The starting design was a nanobody of 117 residues, modelled against a helical patch of an ATPase with chaperone activity from Burkholderiales, or possibly one domain of that protein. All the structures and outcomes here were computed predictions, and none was checked by experiment.

The target sequence: MDGEDQQTEIPPSFLALYADARQRLREPLAVVRQRYELCEDLAQLLTGQALALSQGGSVGDQEVLQRCLAGLRSADSGLSGDEAGWTVQRLAELLGWGWIETGTRAD

The starting nanobody: EVQLVESGGGLVQPGRSLTLSCAASGSTFPGYVMGWYRQAPGKQRELVAAIRDGRALYADSVKGRFTISRDNAKNSIYLQMNSLRPEDTALYYCARFELDEYLTIYWGQGTQVTVSS

In silico complex, binder last:
Amino acid sequence: MDGEDQQTEIPPSFLALYADARQRLREPLAVVRQRYELCEDLAQLLTGQALALSQGGSVGDQEVLQRCLAGLRSADSGLSGDEAGWTVQRLAELLGWGWIETGTRAD
Amino acid sequence: EVQLVESGGGLVQPGRSLTLSCAASGSTFPGYVMGWYRQAPGKQRELVAAIRDGRALYADSVKGRFTISRDNAKNSIYLQMNSLRPEDTALYYCARFELDEYLTIYWGQGTQVTVSS
Repeated sequence: MDGEDQQTEIPPSFLALYADARQRLREPLAVVRQRYELCEDLAQLLTGQALALSQGGSVGDQEVLQRCLAGLRSADSGLSGDEAGWTVQRLAELLGWGWIETGTRAD
Repeated sequence: EVQLVESGGGLVQPGRSLTLSCAASGSTFPGYVMGWYRQAPGKQRELVAAIRDGRALYADSVKGRFTISRDNAKNSIYLQMNSLRPEDTALYYCARFELDEYLTIYWGQGTQVTVSS
């Protein structure tokens, strides 16, 4: 028993980043939860800057999200490429924006 | 142009505390995400803490020991580091996230923290 964890419900979309085809995690659950909380918190912190850029009127919502994605996928962000993608998807959700990188309109 | 100047690093014994300071110049925008990264010898730079408007995040390795804070009147952020461990030894960088043509992370020159007996 790894100790009593307060189980934060991790979204299925984030669990999928760390799961194989049989839904087995490639990392301990506690590690995945730590990464999820970091990515969620970062998405929350970025909402203000993303909204401000969009409200400037010259940059559309999709371009704002693409700029965030490019920045977070740099080696200096502290996020993996998959984590960066999830974070930008979450940012879009928090702002009520569509995000088309996933190839669907669902979200 | 934004300049970030860190201070407060030093050599301390395990279990002691330090406070890092970072003064930002050239900007009065309180809406920027600011934070601290660290880079230990032979390791990649990692995000330690970040703050915007009183909402903060922390890396799990420092939760409960480190506290980030912001003083908008002084254009400064701080990192209170308690219960320091040898693993906290690193060059600590103040960071500012700017979303313009890219999301760019700017940092200062860094301040060294060494935790050793």

Residues are numbered sequentially along each chain, not by an antibody scheme. From the binder's CDR1, V33 rested on target L45, while R52, R55 and L57 of CDR2 covered the target's stretch from D41 to L45. In CDR3, F97, L99 and L103 met a largely hydrophobic target surface that included L42, L46, L53, C68 and L72. The framework reached the edges, with Y37 and W107 beside target S77 and D76, D60 hydrogen-bonded to target Q34, and K63 in a salt bridge with target E37. This design was the initial baseline.

The first edit was A56T, at a CDR2 alanine with no stable target contact. With A56T on the binder, predicted binding went up, and this design became the baseline. The threonine made no stable contact either, so the contacts did not explain the gain; a branched side chain may have steadied the loop.

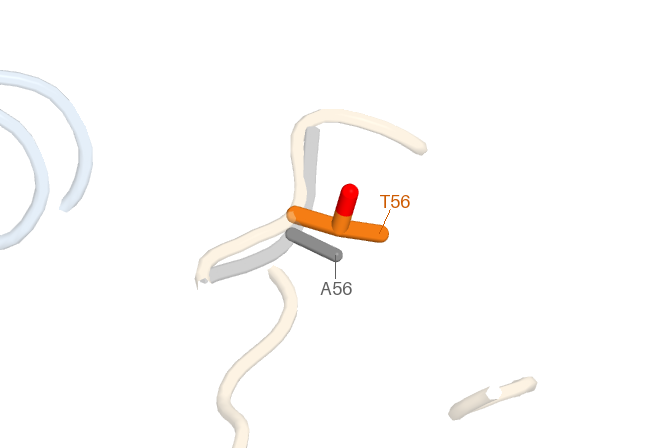
A56T, with no target residue near enough to draw, in the colours used for all close-ups: old side chain gray, new one orange, target residues blue. Here and below, any dashes link polar atoms that lie close in one sampled model; some don't hold up in repeat predictions, and the text doesn't count them.

F97V changed a CDR3 residue that lay against target L42 and had a backbone hydrogen bond with target Q49. In the prediction, the variant looked like a far worse binder than the baseline. It could not be placed reliably on the target, which suggested that valine was too small to replace the aromatic ring.

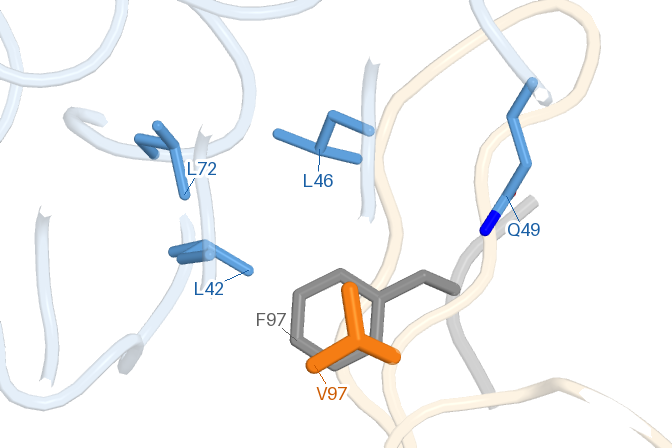
F97V, shown with target L42, L46, Q49 and L72.

D100F replaced a CDR3 aspartate that had a backbone hydrogen bond to target R67. Our model estimated that the edit diminished binding. The hydrogen bond survived, so the cost may have come from losing a negative charge near the arginine, or from altering the loop's preferred shape.

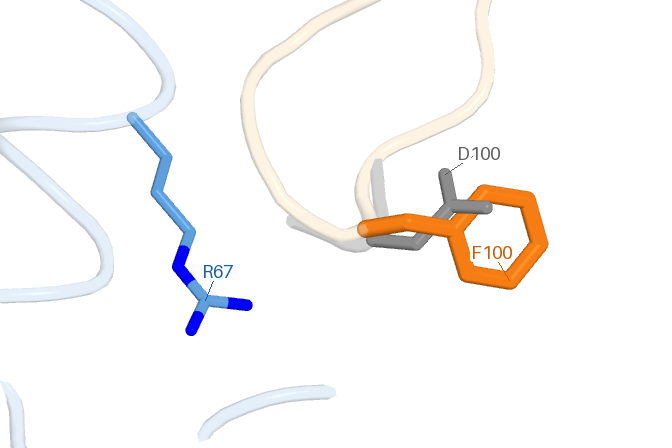
D100F beside target R67.

Next came Y32F+L99F+I105E. Binder Y32 had grazed target Q49, L99 had nestled among target Q49, A50, L53, R67 and C68, and I105 had rested on target S77. The predicted effect on binding was severely detrimental, and no dependable complex emerged. A ring may have crowded the leucine's site, or target D76 may have repelled the glutamate, but neither edit was isolated.

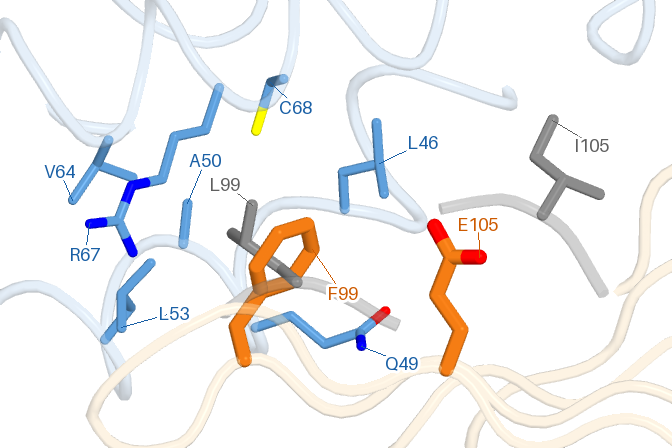
L99F+I105E, with target residues including Q49, A50, L53, R67 and C68.

L99Y changed only that leucine, in its site between target Q49, A50, L53, R67 and C68. The variant behaved in the model as a compromised binder. The tyrosine reached target L46 but gave up A50 and R67, while binder Y102 settled on target A70. A long, polar-tipped ring probably fitted this site less well than leucine.

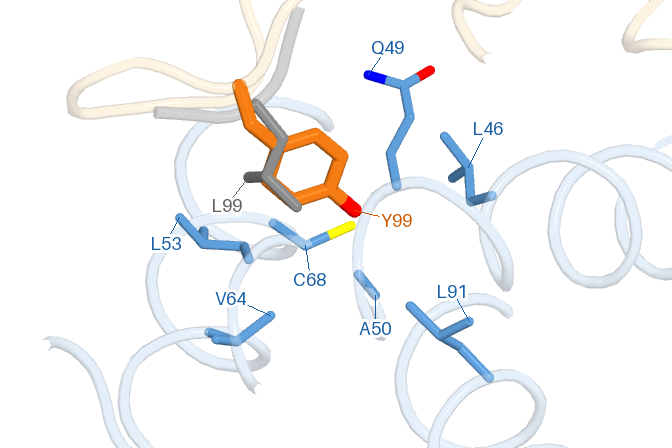
L99Y among target L46, Q49, A50, L53, V64, C68 and L91.

I51F+F97Y+D100Y altered an isoleucine that skimmed target L45, the phenylalanine at target L42 and Q49, and the aspartate bonded to target R67. With these edits, predicted binding fell far below the baseline. F51 had no stable contact, Y97 kept L42 but lost the Q49 hydrogen bond, and Y100 kept its bond. Binder R52 also lost a hydrogen bond to the target's L45 backbone, and binder K63 its salt bridge. Such scattered losses suggested that the whole nanobody had shifted.

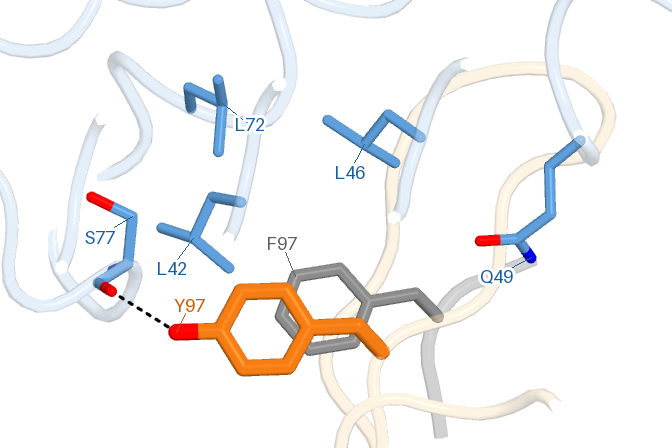
F97Y, with target L42, L46, Q49, L72 and S77.

V33L enlarged the CDR1 valine that sat on target L45. The modelled variant looked like a worse binder than the baseline. Leucine added contact with target L46 and a backbone hydrogen bond to Q49, and binder L57 reached target L38. However, binder R52 lost both its packing and its hydrogen bond at L45, so the extra bulk seemed to come at a neighbour's expense.

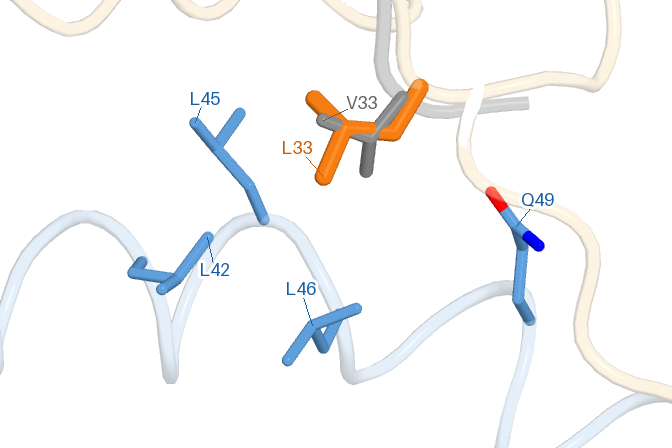
V33L against target L42, L45, L46 and Q49.

Y102K replaced a CDR3 tyrosine that, in the baseline, only brushed target R67. Our model estimated that it boosted binding, and it joined A56T in the new baseline. The lysine was just as marginal at R67, while binder L57 picked up target L38. The contacts gave little explanation; perhaps a flexible, charged side chain suited this peripheral position.

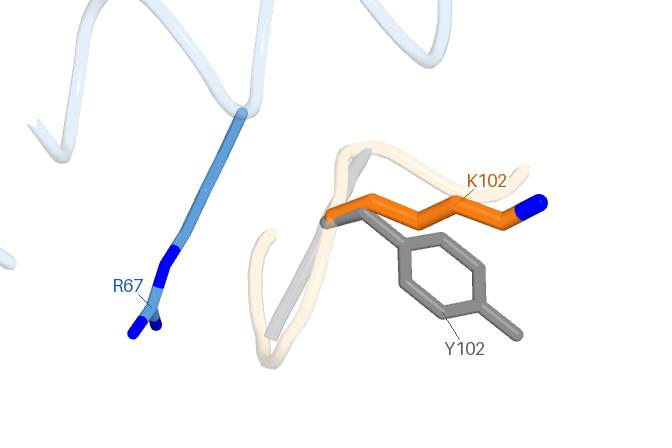
Y102K near target R67.

P30S removed a CDR1 proline that had no lasting contact with the target. Its computed effect on binding was neutral, and the baseline stood. The serine also stayed clear of the target. Binder L57 lost its contact with target L38, which hinted that this contact mattered little.

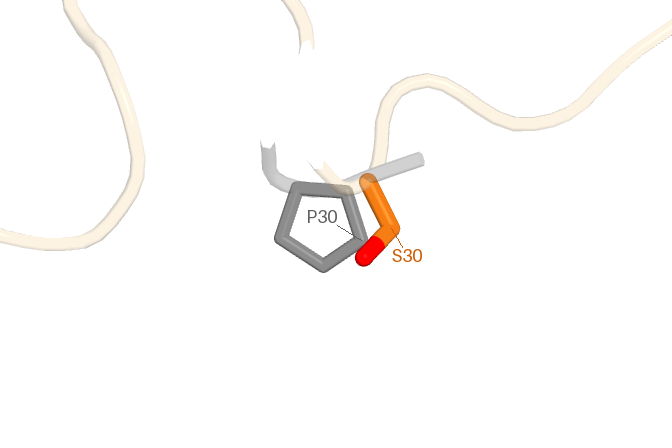
P30S, with no target residue close enough to show.

F29I+P30S+G54T combined that edit with changes in CDR1 and CDR2, all at residues without stable target contacts. The variant behaved as an improved binder in the prediction, and all three edits entered the baseline. The new residues still made no stable contact, but binder Y32 now leaned on target Q49, and binder V33 on target L46. The loops had probably settled differently. Since P30S alone was neutral, the gain presumably needed at least one of its companions.

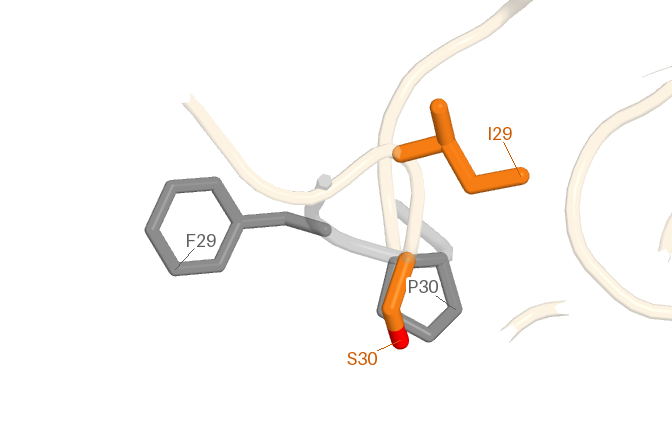
F29I+P30S, with no target residue within drawing range.

L103I changed a CDR3 leucine that lay on target L46 and L72 and shared a backbone-to-backbone hydrogen bond with target R67. With L103I on the binder, predicted binding dropped sharply. The isoleucine lost those interactions and rested on target R67, C68 and G71 instead. Binder R52, R55 and L99 also lost contacts. Branching next to the backbone probably kept the side chain from reaching the target's leucines.

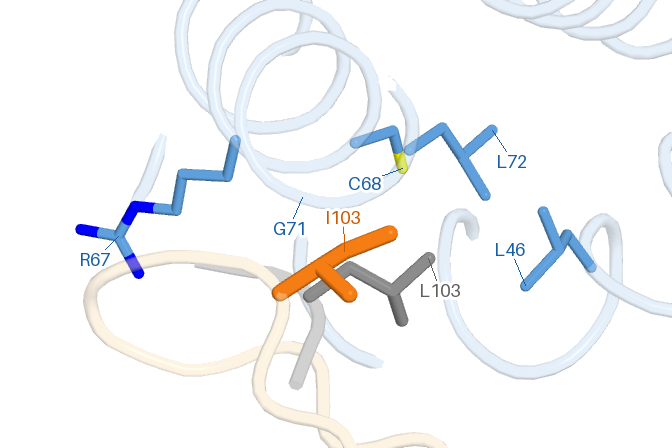
L103I with target L46, R67, C68, G71 and L72.

V33A+E98M+D100N changed the valine at target L45, L46 and Q49, a glutamate that grazed Q49, and the aspartate at target R67. This variant looked like a far worse binder in the model. M98 and N100 kept their predecessors' contacts, but A33 no longer reached L46, and binder Y32, R52 and R55 each lost an interaction. Thinner hydrophobic packing and the removal of negative charges could both have contributed.

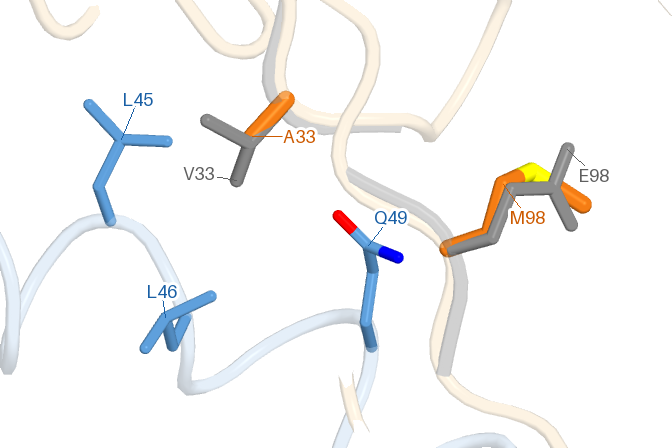
V33A+E98M beside target L45, L46 and Q49.

In Y32F+E101D+I105L, the old tyrosine had leaned on target Q49, the glutamate had skimmed target R67, and the isoleucine had rested on target S77. Our model estimated that the combination diminished binding. F32 and D101 made the same contacts as before, but L105 left S77 and only grazed target D76, and binder R55 lost its hydrogen bond to target Q44. Those losses were plausible causes, though no single edit could be blamed.

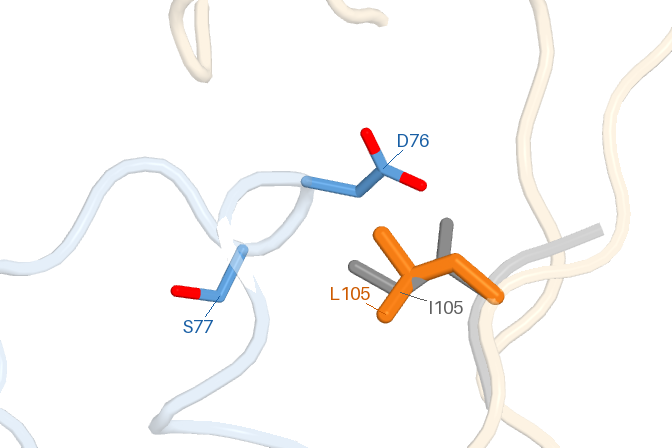
I105L next to target D76 and S77.

E101F changed just the glutamate that skimmed target R67. Its predicted effect on binding was detrimental. Phenylalanine touched the arginine just as lightly, so the contacts left the result unexplained. An acidic residue may have been useful near R67 even without a salt bridge.

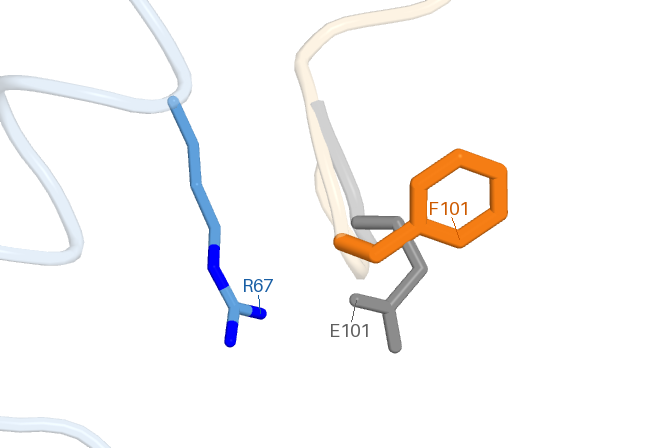
E101F near target R67.

L103F returned to the leucine that lay on target L46 and L72 and bonded to the R67 backbone. The modelled variant behaved as a compromised binder. The ring touched target R67, C68, G71 and L72, but lost L46 and the backbone bond. Binder F97 gained L46 and binder L99 a backbone bond to R67, while binder R55 lost its bond to target Q44. Keeping L72, along with this partial compensation, may explain why phenylalanine cost less than isoleucine.

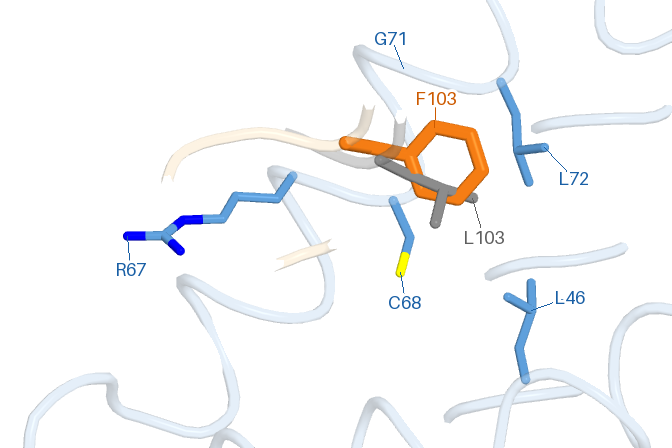
L103F among target L46, R67, C68, G71 and L72.

R52V removed a CDR2 arginine that hydrogen-bonded to target T47 and the backbone of Q44 and L45, and lay across L45 and G48. With R52V on the binder, predicted binding was about flat, and the baseline was retained. Valine kept only the packing on L45, while binder Y32 lost target Q49 and binder V33 lost target L46. The arginine's hydrogen bonds apparently gave little net benefit, perhaps because they merely replaced bonds to water.

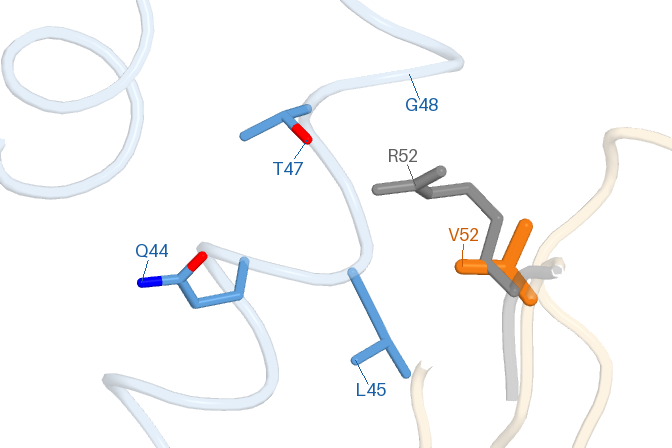
R52V with target Q44, L45, T47 and G48.

D100P put proline in place of the aspartate whose backbone bonded to target R67. The variant looked like a far worse binder in the prediction. That bond persisted, binder K102 gained target A70, and binder Y32 lost target Q49. These modest changes hardly explained so large a drop. Like phenylalanine, proline removed the charge, and it may also have strained the loop.

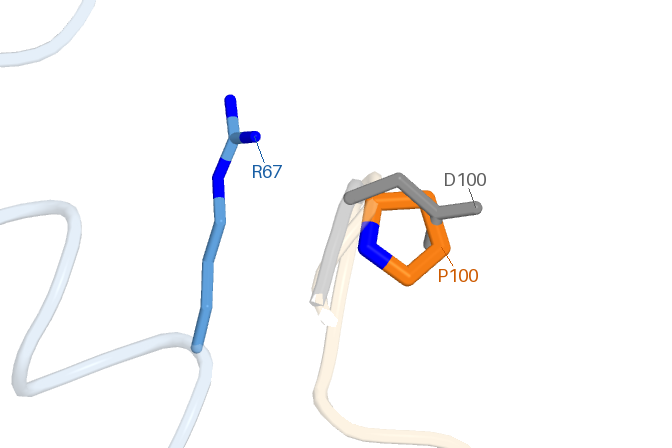
D100P beside target R67.

V33P replaced the valine that covered target L45 and L46 and had a backbone hydrogen bond to Q49. Our model estimated that it greatly diminished binding. Proline simply rested on Q49, without the bond or either leucine contact. Binder L99 gained a backbone bond to Q49, and binder R52 lost target G48. Proline's rigid ring and missing amide hydrogen probably disturbed the fit of CDR1.

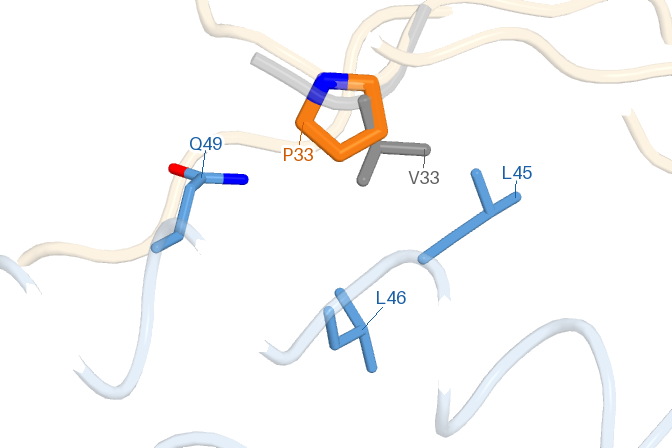
V33P with target L45, L46 and Q49.

R52H revisited the arginine that engaged target Q44, L45, T47 and G48. The variant behaved in the model as a compromised binder. Histidine made only glancing contact with L45 and G48. Since valine had been tolerated, the likelier cause was the loss of firm packing on L45, rather than the missing hydrogen bonds.

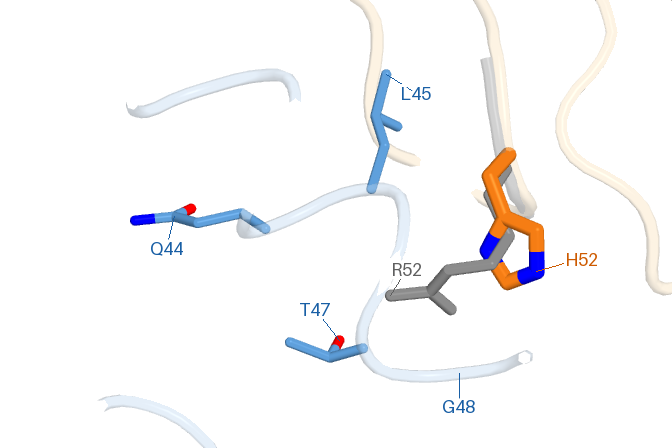
R52H near target Q44, L45, T47 and G48.

The best design overall carried F29I+P30S+G54T+A56T+Y102K. It was predicted to bind far better than the start, and its interface was modelled with confidence.

Its sequence: EVQLVESGGGLVQPGRSLTLSCAASGSTISGYVMGWYRQAPGKQRELVAAIRDTRTLYADSVKGRFTISRDNAKNSIYLQMNSLRPEDTALYYCARFELDEKLTIYWGQGTQVTVSS

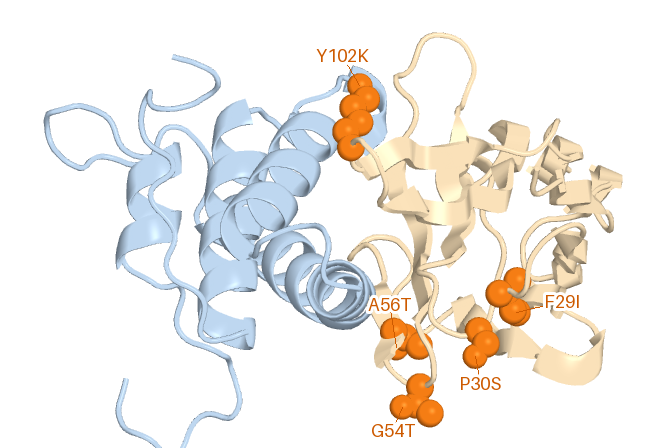
The whole final complex, with the target pale blue, the binder pale orange and the side chains changed from the start as orange spheres.

For this target, the predictions favored closely fitted hydrophobic side chains against its leucine-rich helices. On the binder, that meant valine at 33 for target L45 and L46, phenylalanine at 97 for target L42, leucine at 99 among target A50, L53 and C68, and leucine at 103 for target L46 and L72. Backbone hydrogen bonds to target Q49 and R67 accompanied this core. Binder position 52 seemed to need firm packing on target L45, which arginine or valine supplied, and acidic residues were preferred at binder positions 100 and 101, near target R67. Binder I105 was changed only in combinations, and R55, L57 and the framework contacts were never edited, so their preferences remained open.

The predictions argued against resizing or rebranching the core side chains, against proline at binder positions 33 and 100, and against aromatic replacements at 52, 99, 100, 101 and 103. They favored keeping the core intact and editing loop positions with little or no target contact, where all the retained edits lay.